Side-chain changes in a minibinder against a Micromonospora DUF2087 protein

The starting design was an 84-residue minibinder that laid its first strand alongside a strand of its target, a DUF2087 domain-containing protein from an unclassified Micromonospora. All structures and binding outcomes described here were predicted by computation, and none was measured.

Target sequence: MTRYLAADPIVNYHGTLTAWHGMFRVTNNYGTRLALRDPWGNRITCRAGSATVVDMPRLTESRAEVLLLLWNRTVGRVPDTRTRNWLLDQKLIEAVEDRDGFYRLTRLGVMAMDSVYRWHR

Starting design: DEPEESIEFNVYNPADEDADEPVRVRISKYPNGTVVVEPDGDPLDADAEDDEGYWYIFIGDRAQRFASRDAAVAAARAALEANQ

A model of the two together, with the target as the first chain:
Amino acid sequence: MTRYLAADPIVNYHGTLTAWHGMFRVTNNYGTRLALRDPWGNRITCRAGSATVVDMPRLTESRAEVLLLLWNRTVGRVPDTRTRNWLLDQKLIEAVEDRDGFYRLTRLGVMAMDSVYRWHR
Amino acid sequence: DEPEESIEFNVYNPADEDADEPVRVRISKYPNGTVVVEPDGDPLDADAEDDEGYWYIFIGDRAQRFASRDAAVAAARAALEANQ
Repeated sequence: MTRYLAADPIVNYHGTLTAWHGMFRVTNNYGTRLALRDPWGNRITCRAGSATVVDMPRLTESRAEVLLLLWNRTVGRVPDTRTRNWLLDQKLIEAVEDRDGFYRLTRLGVMAMDSVYRWHR
Repeated sequence: DEPEESIEFNVYNPADEDADEPVRVRISKYPNGTVVVEPDGDPLDADAEDDEGYWYIFIGDRAQRFASRDAAVAAARAALEANQ
């Protein structure tokens, strides 16, 4: 039976702080207001209407472990073909130009990883 | 007395070998247009800029580099105020 890891919601922030538009993890939902955090330590407190839920792929433990490795190493190999192909298909990783057989996280991959590991609480 | 929206972020100086944690800064925008910059409990350490010549913050996934901690905070404030 496939087990998926619990994940926090990921949203696209589109509020008044336009320089910080993009994806964040929801750390607190107060109803009319949200607290959002990203993996680089930024935290936004905003109105709930400033954020729209992103449809995120669900991660098994093996998928999440590959994403975490790539986060820590910046680039790396993904030896398991089934996992590599799934991550590529979901656009969570991408091939590194000029480094055959090496991959890095996409922005979506970073957020998928953060949704389960909660790198900055 | 409630901010409309706010941003908290880290200010990093990787050249400071004795620093274990970044400086935490919060910038809040209030409905009356007031913008407030808050140190995280302690005054910002002006002495932390002695050896290596840059500080950085993240705006999204992009690191932006500055010659001083005050310049980094000013840039973050300017980015917030430009959204008014």

Binder S6 and E8 paired backbone to backbone with target T45 and R43. Binder I7, I59, A79 and L80 covered a hydrophobic patch formed by target L17, A19, W20 and I44, while binder F58 and D61 rested against target W40. Salt bridges joined binder E4 to target R47 and binder D61 to target R107.

Each candidate was made from the best design so far, the baseline, and compared with it. Its changes were kept only if it became the new baseline. Changed positions always belong to the binder.

(1) The first candidate had E to D at position 4 and R to L at position 24. E4, in strand 1, had packed and formed a salt bridge with target R47, and its backbone had bonded to target R33. R24, in strand 2, had bonded to the backbone of target G41, close to the like charge of target R37. The modelled interaction was essentially unchanged. D4 kept both polar links but lost the packing, and L24 only grazed target R43. Relief of charge repulsion may have offset the lost contacts.

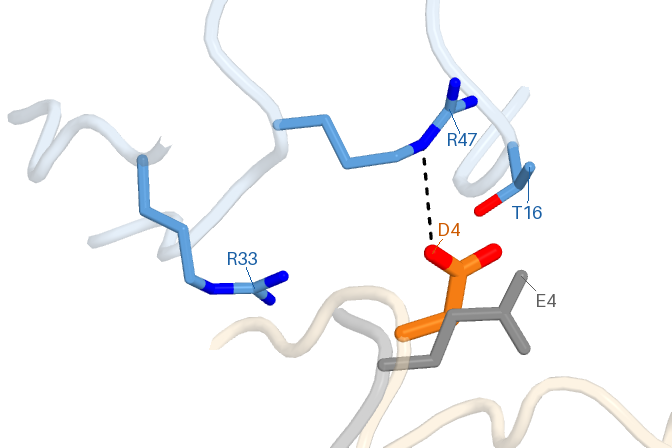
E to D at position 4 near target T16, R33 and R47, with the old side chain gray, the new one orange and target residues blue. The close-ups each come from a single predicted structure, whose polar contacts are dashed; the text goes by what most predictions agree on, which may be fewer bonds.

(2) E to R at position 5 was combined with A to R at position 76. E5, in strand 1, had hydrogen-bonded to target Y13, T16 and S50 and packed against target Y13, L17 and C46. A76, in the helix, had brushed target W20. This candidate was expected to be a much weaker binder, and it found no reliable placement. Long, positive side chains may have fitted poorly on a surface already rich in arginine.

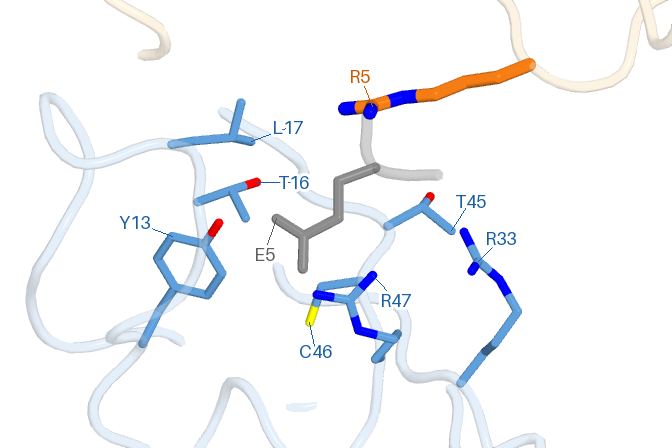
E to R at position 5, laid onto the earlier design's pose, with target Y13, T16, L17 and C46.

(3) E to D at position 5 shortened the same glutamate, and I to K at position 7 replaced a strand residue that had packed on target W20 and I44. The modelled interaction got far weaker, leaving the pose uncertain. Putting a charge into the hydrophobic patch was a plausible cause, although the shorter acid could have contributed.

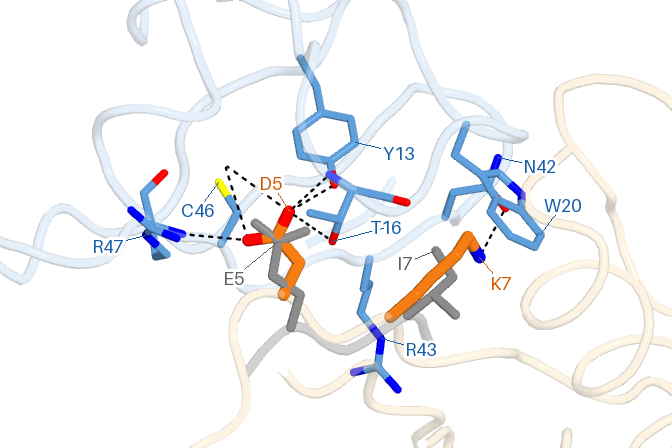
E to D at position 5 and I to K at position 7, with target Y13, T16, W20 and R43.

(4) E to R at position 5 returned, alongside D to E at position 61. E5 had bonded to target Y13, T16 and S50, and the loop residue D61 had contacted target W40 and R107. A much weaker binder was expected, and no dependable complex emerged. Position 61 kept its charge, so suspicion fell on the charge reversal shared with candidate 2.

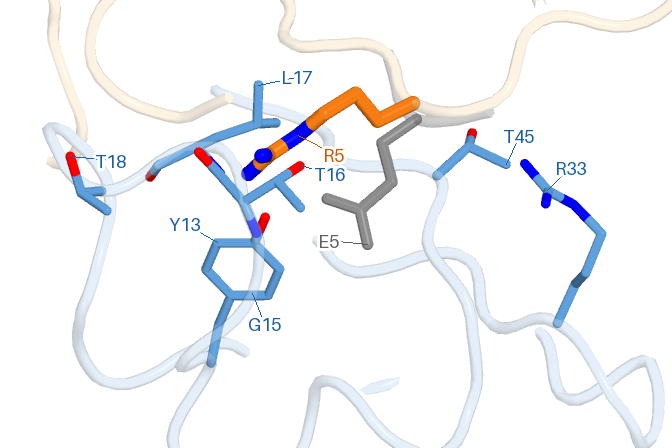
E to R at position 5, placed on the earlier design's pose, with target Y13, T16, L17 and R33.

(5) E to P at position 5 removed the same hydrogen-bonding side chain, while G to A at position 60 altered a loop residue lightly touching target W20, D38, W40 and N42. The modelled interaction weakened sharply, with no settled pose. Proline may have distorted the pairing strand, or the added methyl may have crowded the loop.

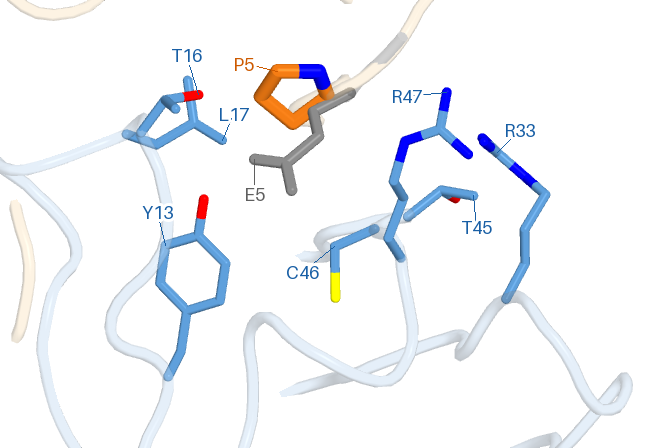
E to P at position 5, with target Y13, T16, T45 and C46.

(6) This candidate carried I to M at position 7 and E to P at position 8. I7 had sat against target W20 and I44, and E8 had packed on target R43 and paired with its backbone. It was expected to be a far weaker binder and could not be placed with confidence. Proline lacks a backbone amide hydrogen and probably disrupted the strand pairing, masking any effect of the methionine.

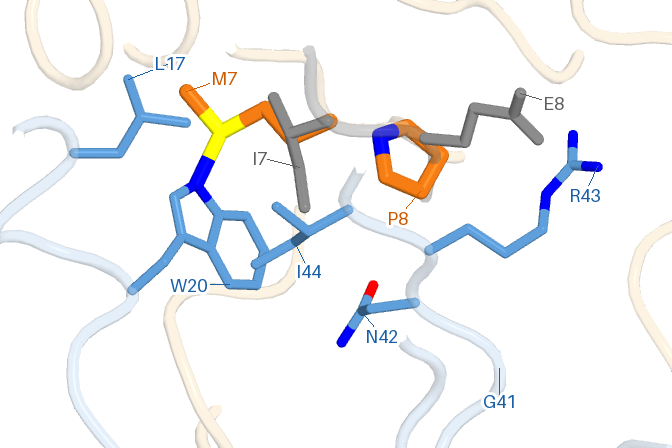
I to M at position 7 and E to P at position 8, with target L17, W20, R43 and I44.

(7) E to G at position 4 and E to K at position 8 replaced the glutamates lying against target R47 and R43, respectively. The modelled interaction got weaker, and the binder's position was poorly defined. Glycine could have loosened the strand, and lysine could have been repelled by the neighbouring arginine.

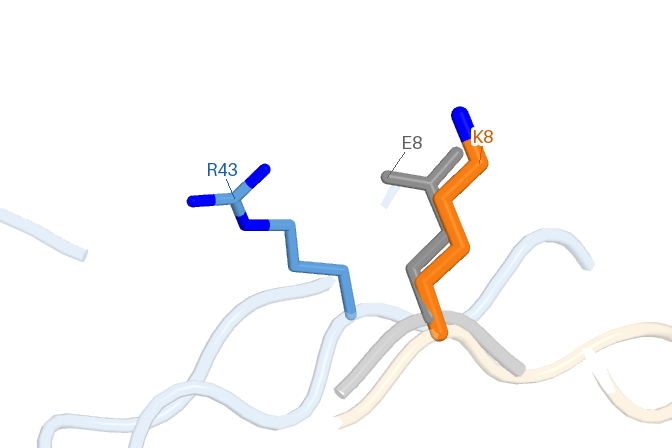
E to K at position 8, with target R43.

(8) F to L at position 58 changed a strand 4 residue resting on target W40, and A to Q at position 79 changed a helix residue resting on target W20. The candidate was expected to be a stronger binder and became the baseline. L58 still packed on W40, and its backbone now bonded to target N42. Q79 hydrogen-bonded to the side chain and backbone of target T18. Binder I7 gained target L17 and binder I57 gained W20, while binder E5 lost several contacts. The new bonds and closer cover of the patch may explain the gain, which could not be assigned to either change alone.

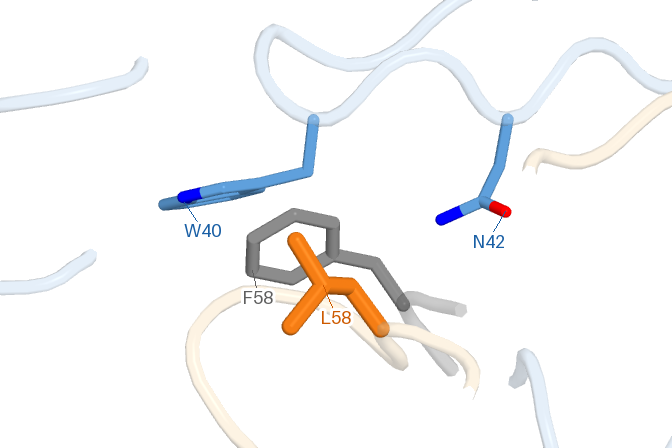
F to L at position 58, with target W40 and N42.

(9) E to H at position 5 came with F to H at position 9. In the new baseline, E5 had bonded to target T16 and F9 had packed on target W20. The modelled interaction became much weaker, and no credible pose remained. Losing the acid, or making a hydrophobic contact more polar, could have been responsible.

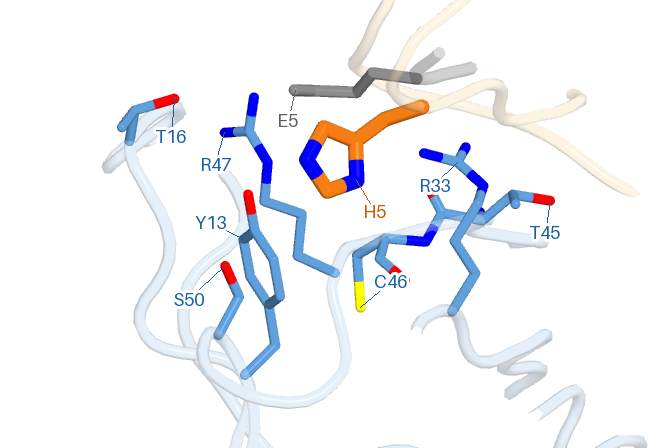
E to H at position 5, with target Y13, T16, C46 and S50.

(10) L to V at position 44, in a loop, was paired with W to F at position 55, in strand 4. Neither old residue had consistently touched the target. The modelled interaction got stronger, and this candidate became the baseline. The new residues also made no lasting target contact, although binder E5 regained packing on target C46. The contacts offered little explanation, and an effect on the binder's own fold was possible.

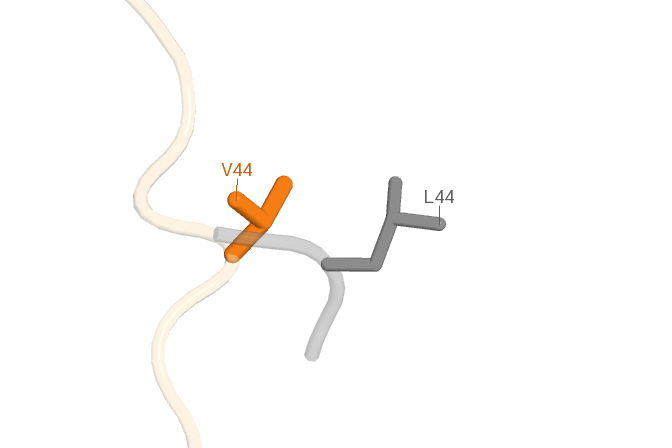
L to V at position 44, with no target residue close enough to be drawn.

(11) I to M at position 59 replaced a strand 4 residue packed on target A19 and W20, and A to P at position 67 altered a loop with no persistent contact at that position. The candidate was expected to bind about as well as the baseline. M59 kept both contacts, P67 made none, and binder F9 picked up W20. Methionine apparently supplied comparable hydrophobic cover.

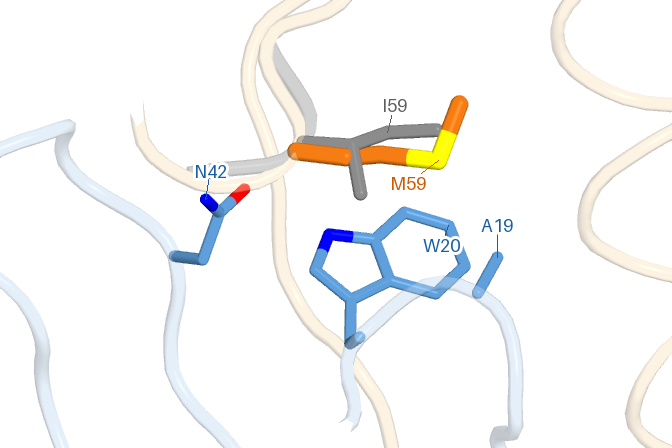
I to M at position 59, with target A19, W20 and N42.

(12) The changes were E to Y at position 8 and Q to M at position 79. E8 had paired with the backbone of target R43, while Q79 had bonded to the backbones of target T18 and A19 and packed on A19. A far weaker binder was expected, with no trustworthy pose. Methionine could not replace the glutamine's hydrogen bonds, and tyrosine removed an acid beside R43. Either might have mattered.

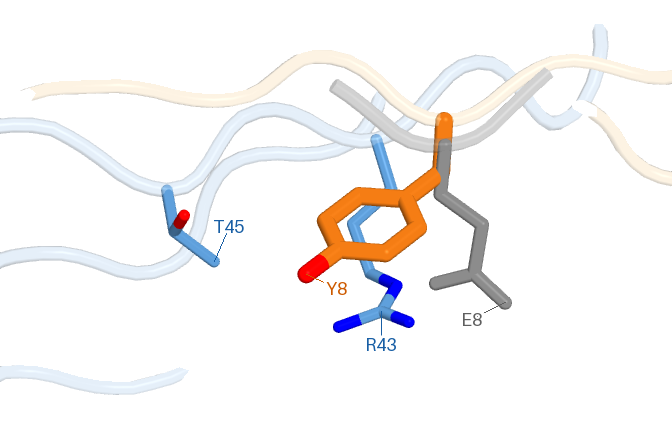
E to Y at position 8, with target R43 and T45.

(13) E to D at position 4, next to target R33 and R47, was joined by L to D at position 58, which had contacted target W40 and N42. The modelled interaction got much weaker. D4 kept its polar links and D58 kept both contacts, but binder I59, D61 and A76 lost packing on target A19, W40 and W20, respectively. Since D4 had been tolerated in candidate 1, the likelier cause was a charge against the W40 ring.

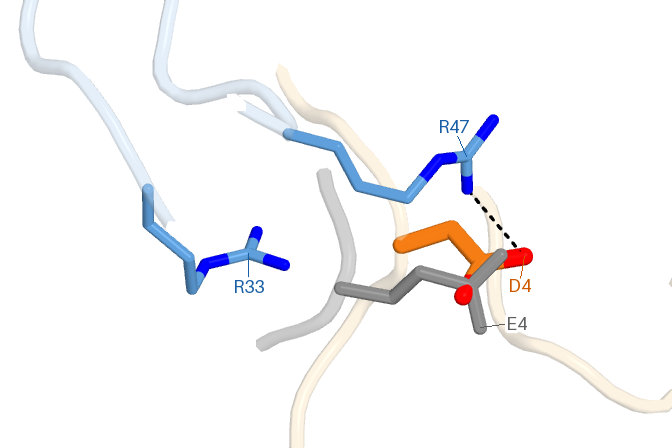
E to D at position 4, with target R33 and R47.

(14) F to Y at position 55, a site without regular target contact, accompanied I to M at position 59, over target A19 and W20. This candidate was expected to be a weaker binder. M59 retained its packing and Y55 stayed clear of the target, so the contacts did not explain the decline. Comparison with candidate 11 pointed tentatively to the added hydroxyl at position 55.

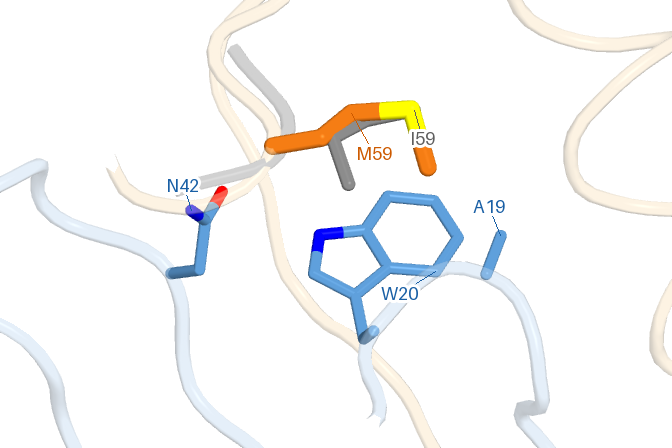
I to M at position 59, beside target A19, W20 and N42.

(15) P to Q at position 3 changed a loop residue whose backbone had bonded to target R33, and I to N at position 59 replaced the side chain covering target A19 and W20. The modelled interaction weakened. Q3 traded that bond for packing on target R47, and N59 barely reached the patch. Binder I57 lost W20, and binder L58 and D61 lost target W40. The smaller, polar asparagine probably loosened this whole region.

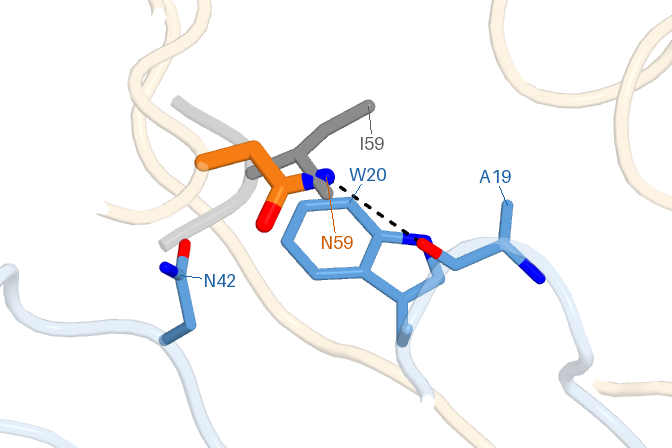
I to N at position 59, with target A19, W20 and N42.

(16) E to Q at position 8 was made together with Y to P at position 12, both in strand 1. E8 had paired with target R43, and Y12 had skimmed target W40. The result was expected to be a much weaker binder. Q8 kept the backbone pairing, but P12 had no stable contact and the binder shifted. Binder L58 lost its bond to target N42, and binder I59 left target A19 and W20. Proline may have deformed the strand, though the lost charge could also have counted.

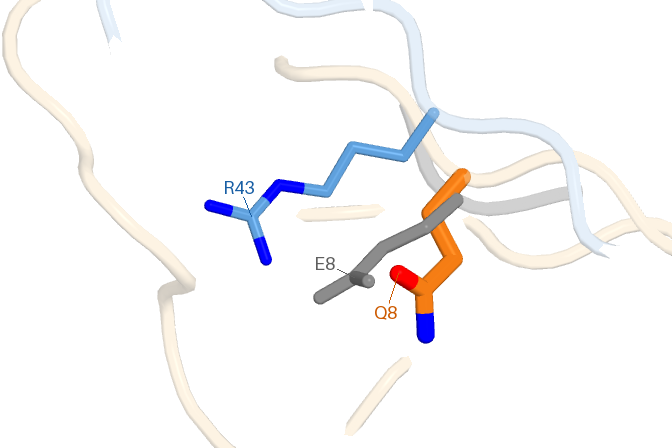
E to Q at position 8, with target R43.

(17) E to D at position 4 was combined with A to V at position 76. E4 had engaged target R33 and R47, and A76 had packed on target W20. The modelled interaction got stronger, making this the new baseline. D4 kept the backbone bond to R33 but lost R47, and V76 stayed against W20. The larger valine may have filled the space beside the ring better. Neither earlier candidate with D4 had improved on its baseline, which favored this reading without proving it.

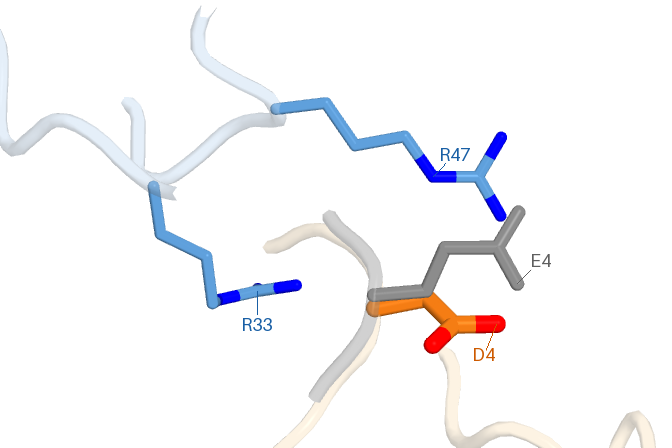
E to D at position 4, shown with target R33 and R47.

(18) This candidate had I to Y at position 7 and F to L at position 9. I7 had nestled among target L17, W20 and I44, whereas F9 had only just reached target G41 and N42. It was expected to be a far weaker binder, and its placement was unresolved. Tyrosine was probably too bulky for the isoleucine's site, although the leucine's part was unknown.

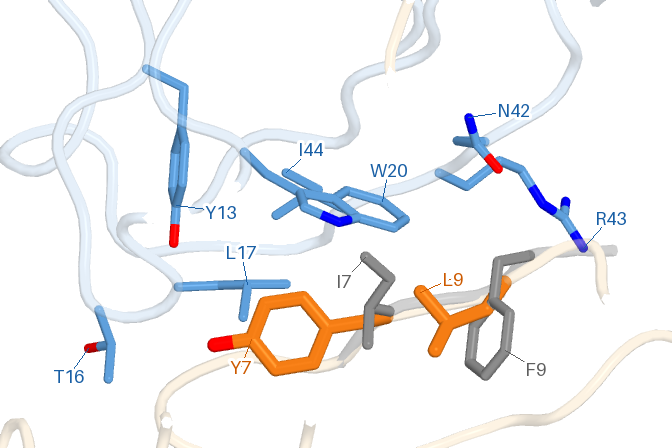
I to Y at position 7 and F to L at position 9, with target L17, W20, N42 and I44.

(19) E to D at position 5 was paired with D to K at position 61. E5 had bonded to target T16, and D61 had packed on target W40. The modelled interaction got weaker. Both contacts survived, but binder Q79 lost its bond to the backbone of target T18. Lysine may have been unfavorable near target R107, the original partner of D61, or the shorter acid may have moved the binder slightly.

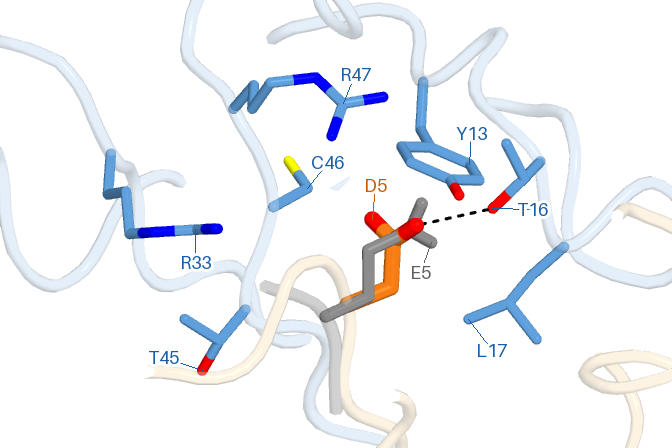
E to D at position 5, with target Y13, T16, L17 and C46.

The best design overall was candidate 17, which was expected to be a far stronger binder than the starting design and had a confidently predicted interface. It carried D4, V44, F55, L58, V76 and Q79, accumulated from candidates 8, 10 and 17.

Final design: DEPDESIEFNVYNPADEDADEPVRVRISKYPNGTVVVEPDGDPVDADAEDDEGYFYILIGDRAQRFASRDAAVAAVRAQLEANQ

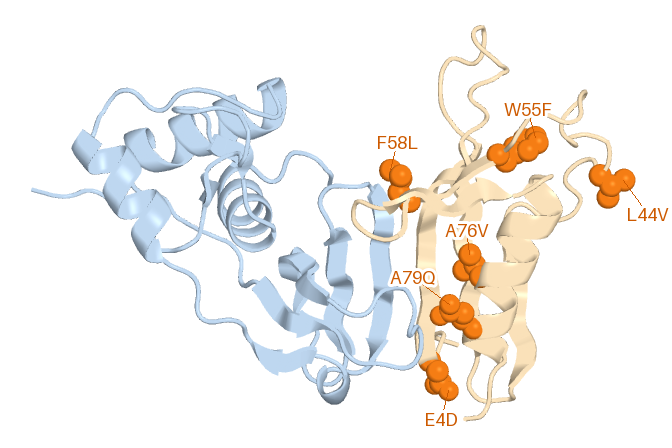
The final complex, with the target pale blue, the binder pale orange and the side chains that differ from the start as orange spheres.

For this target, the predictions favored an intact first strand, with binder S6 and E8 paired to target T45 and R43, and the backbone at binder positions 3 and 4 bonded to target R33. They favored aliphatic side chains around target L17, A19, W20 and I44, supplied by binder I7, I57, I59, V76 and L80, with methionine apparently tolerated at position 59. Leucine at binder position 58 suited target W40, and glutamine at position 79 offered hydrogen bonds to the backbone of target T18 and A19. Glutamate was best retained at binder positions 5 and 8, and aspartate at 61, since every candidate that replaced one of them was expected to be a weaker binder. The salt bridge to target R47 appeared dispensable.

The predictions disfavored proline within strand 1, added positive charge facing the target's arginines, a charged or bulky aromatic residue at binder position 7, and small polar or charged residues at 58 and 59. Because the changes always came in pairs, each single-position preference remained an inference.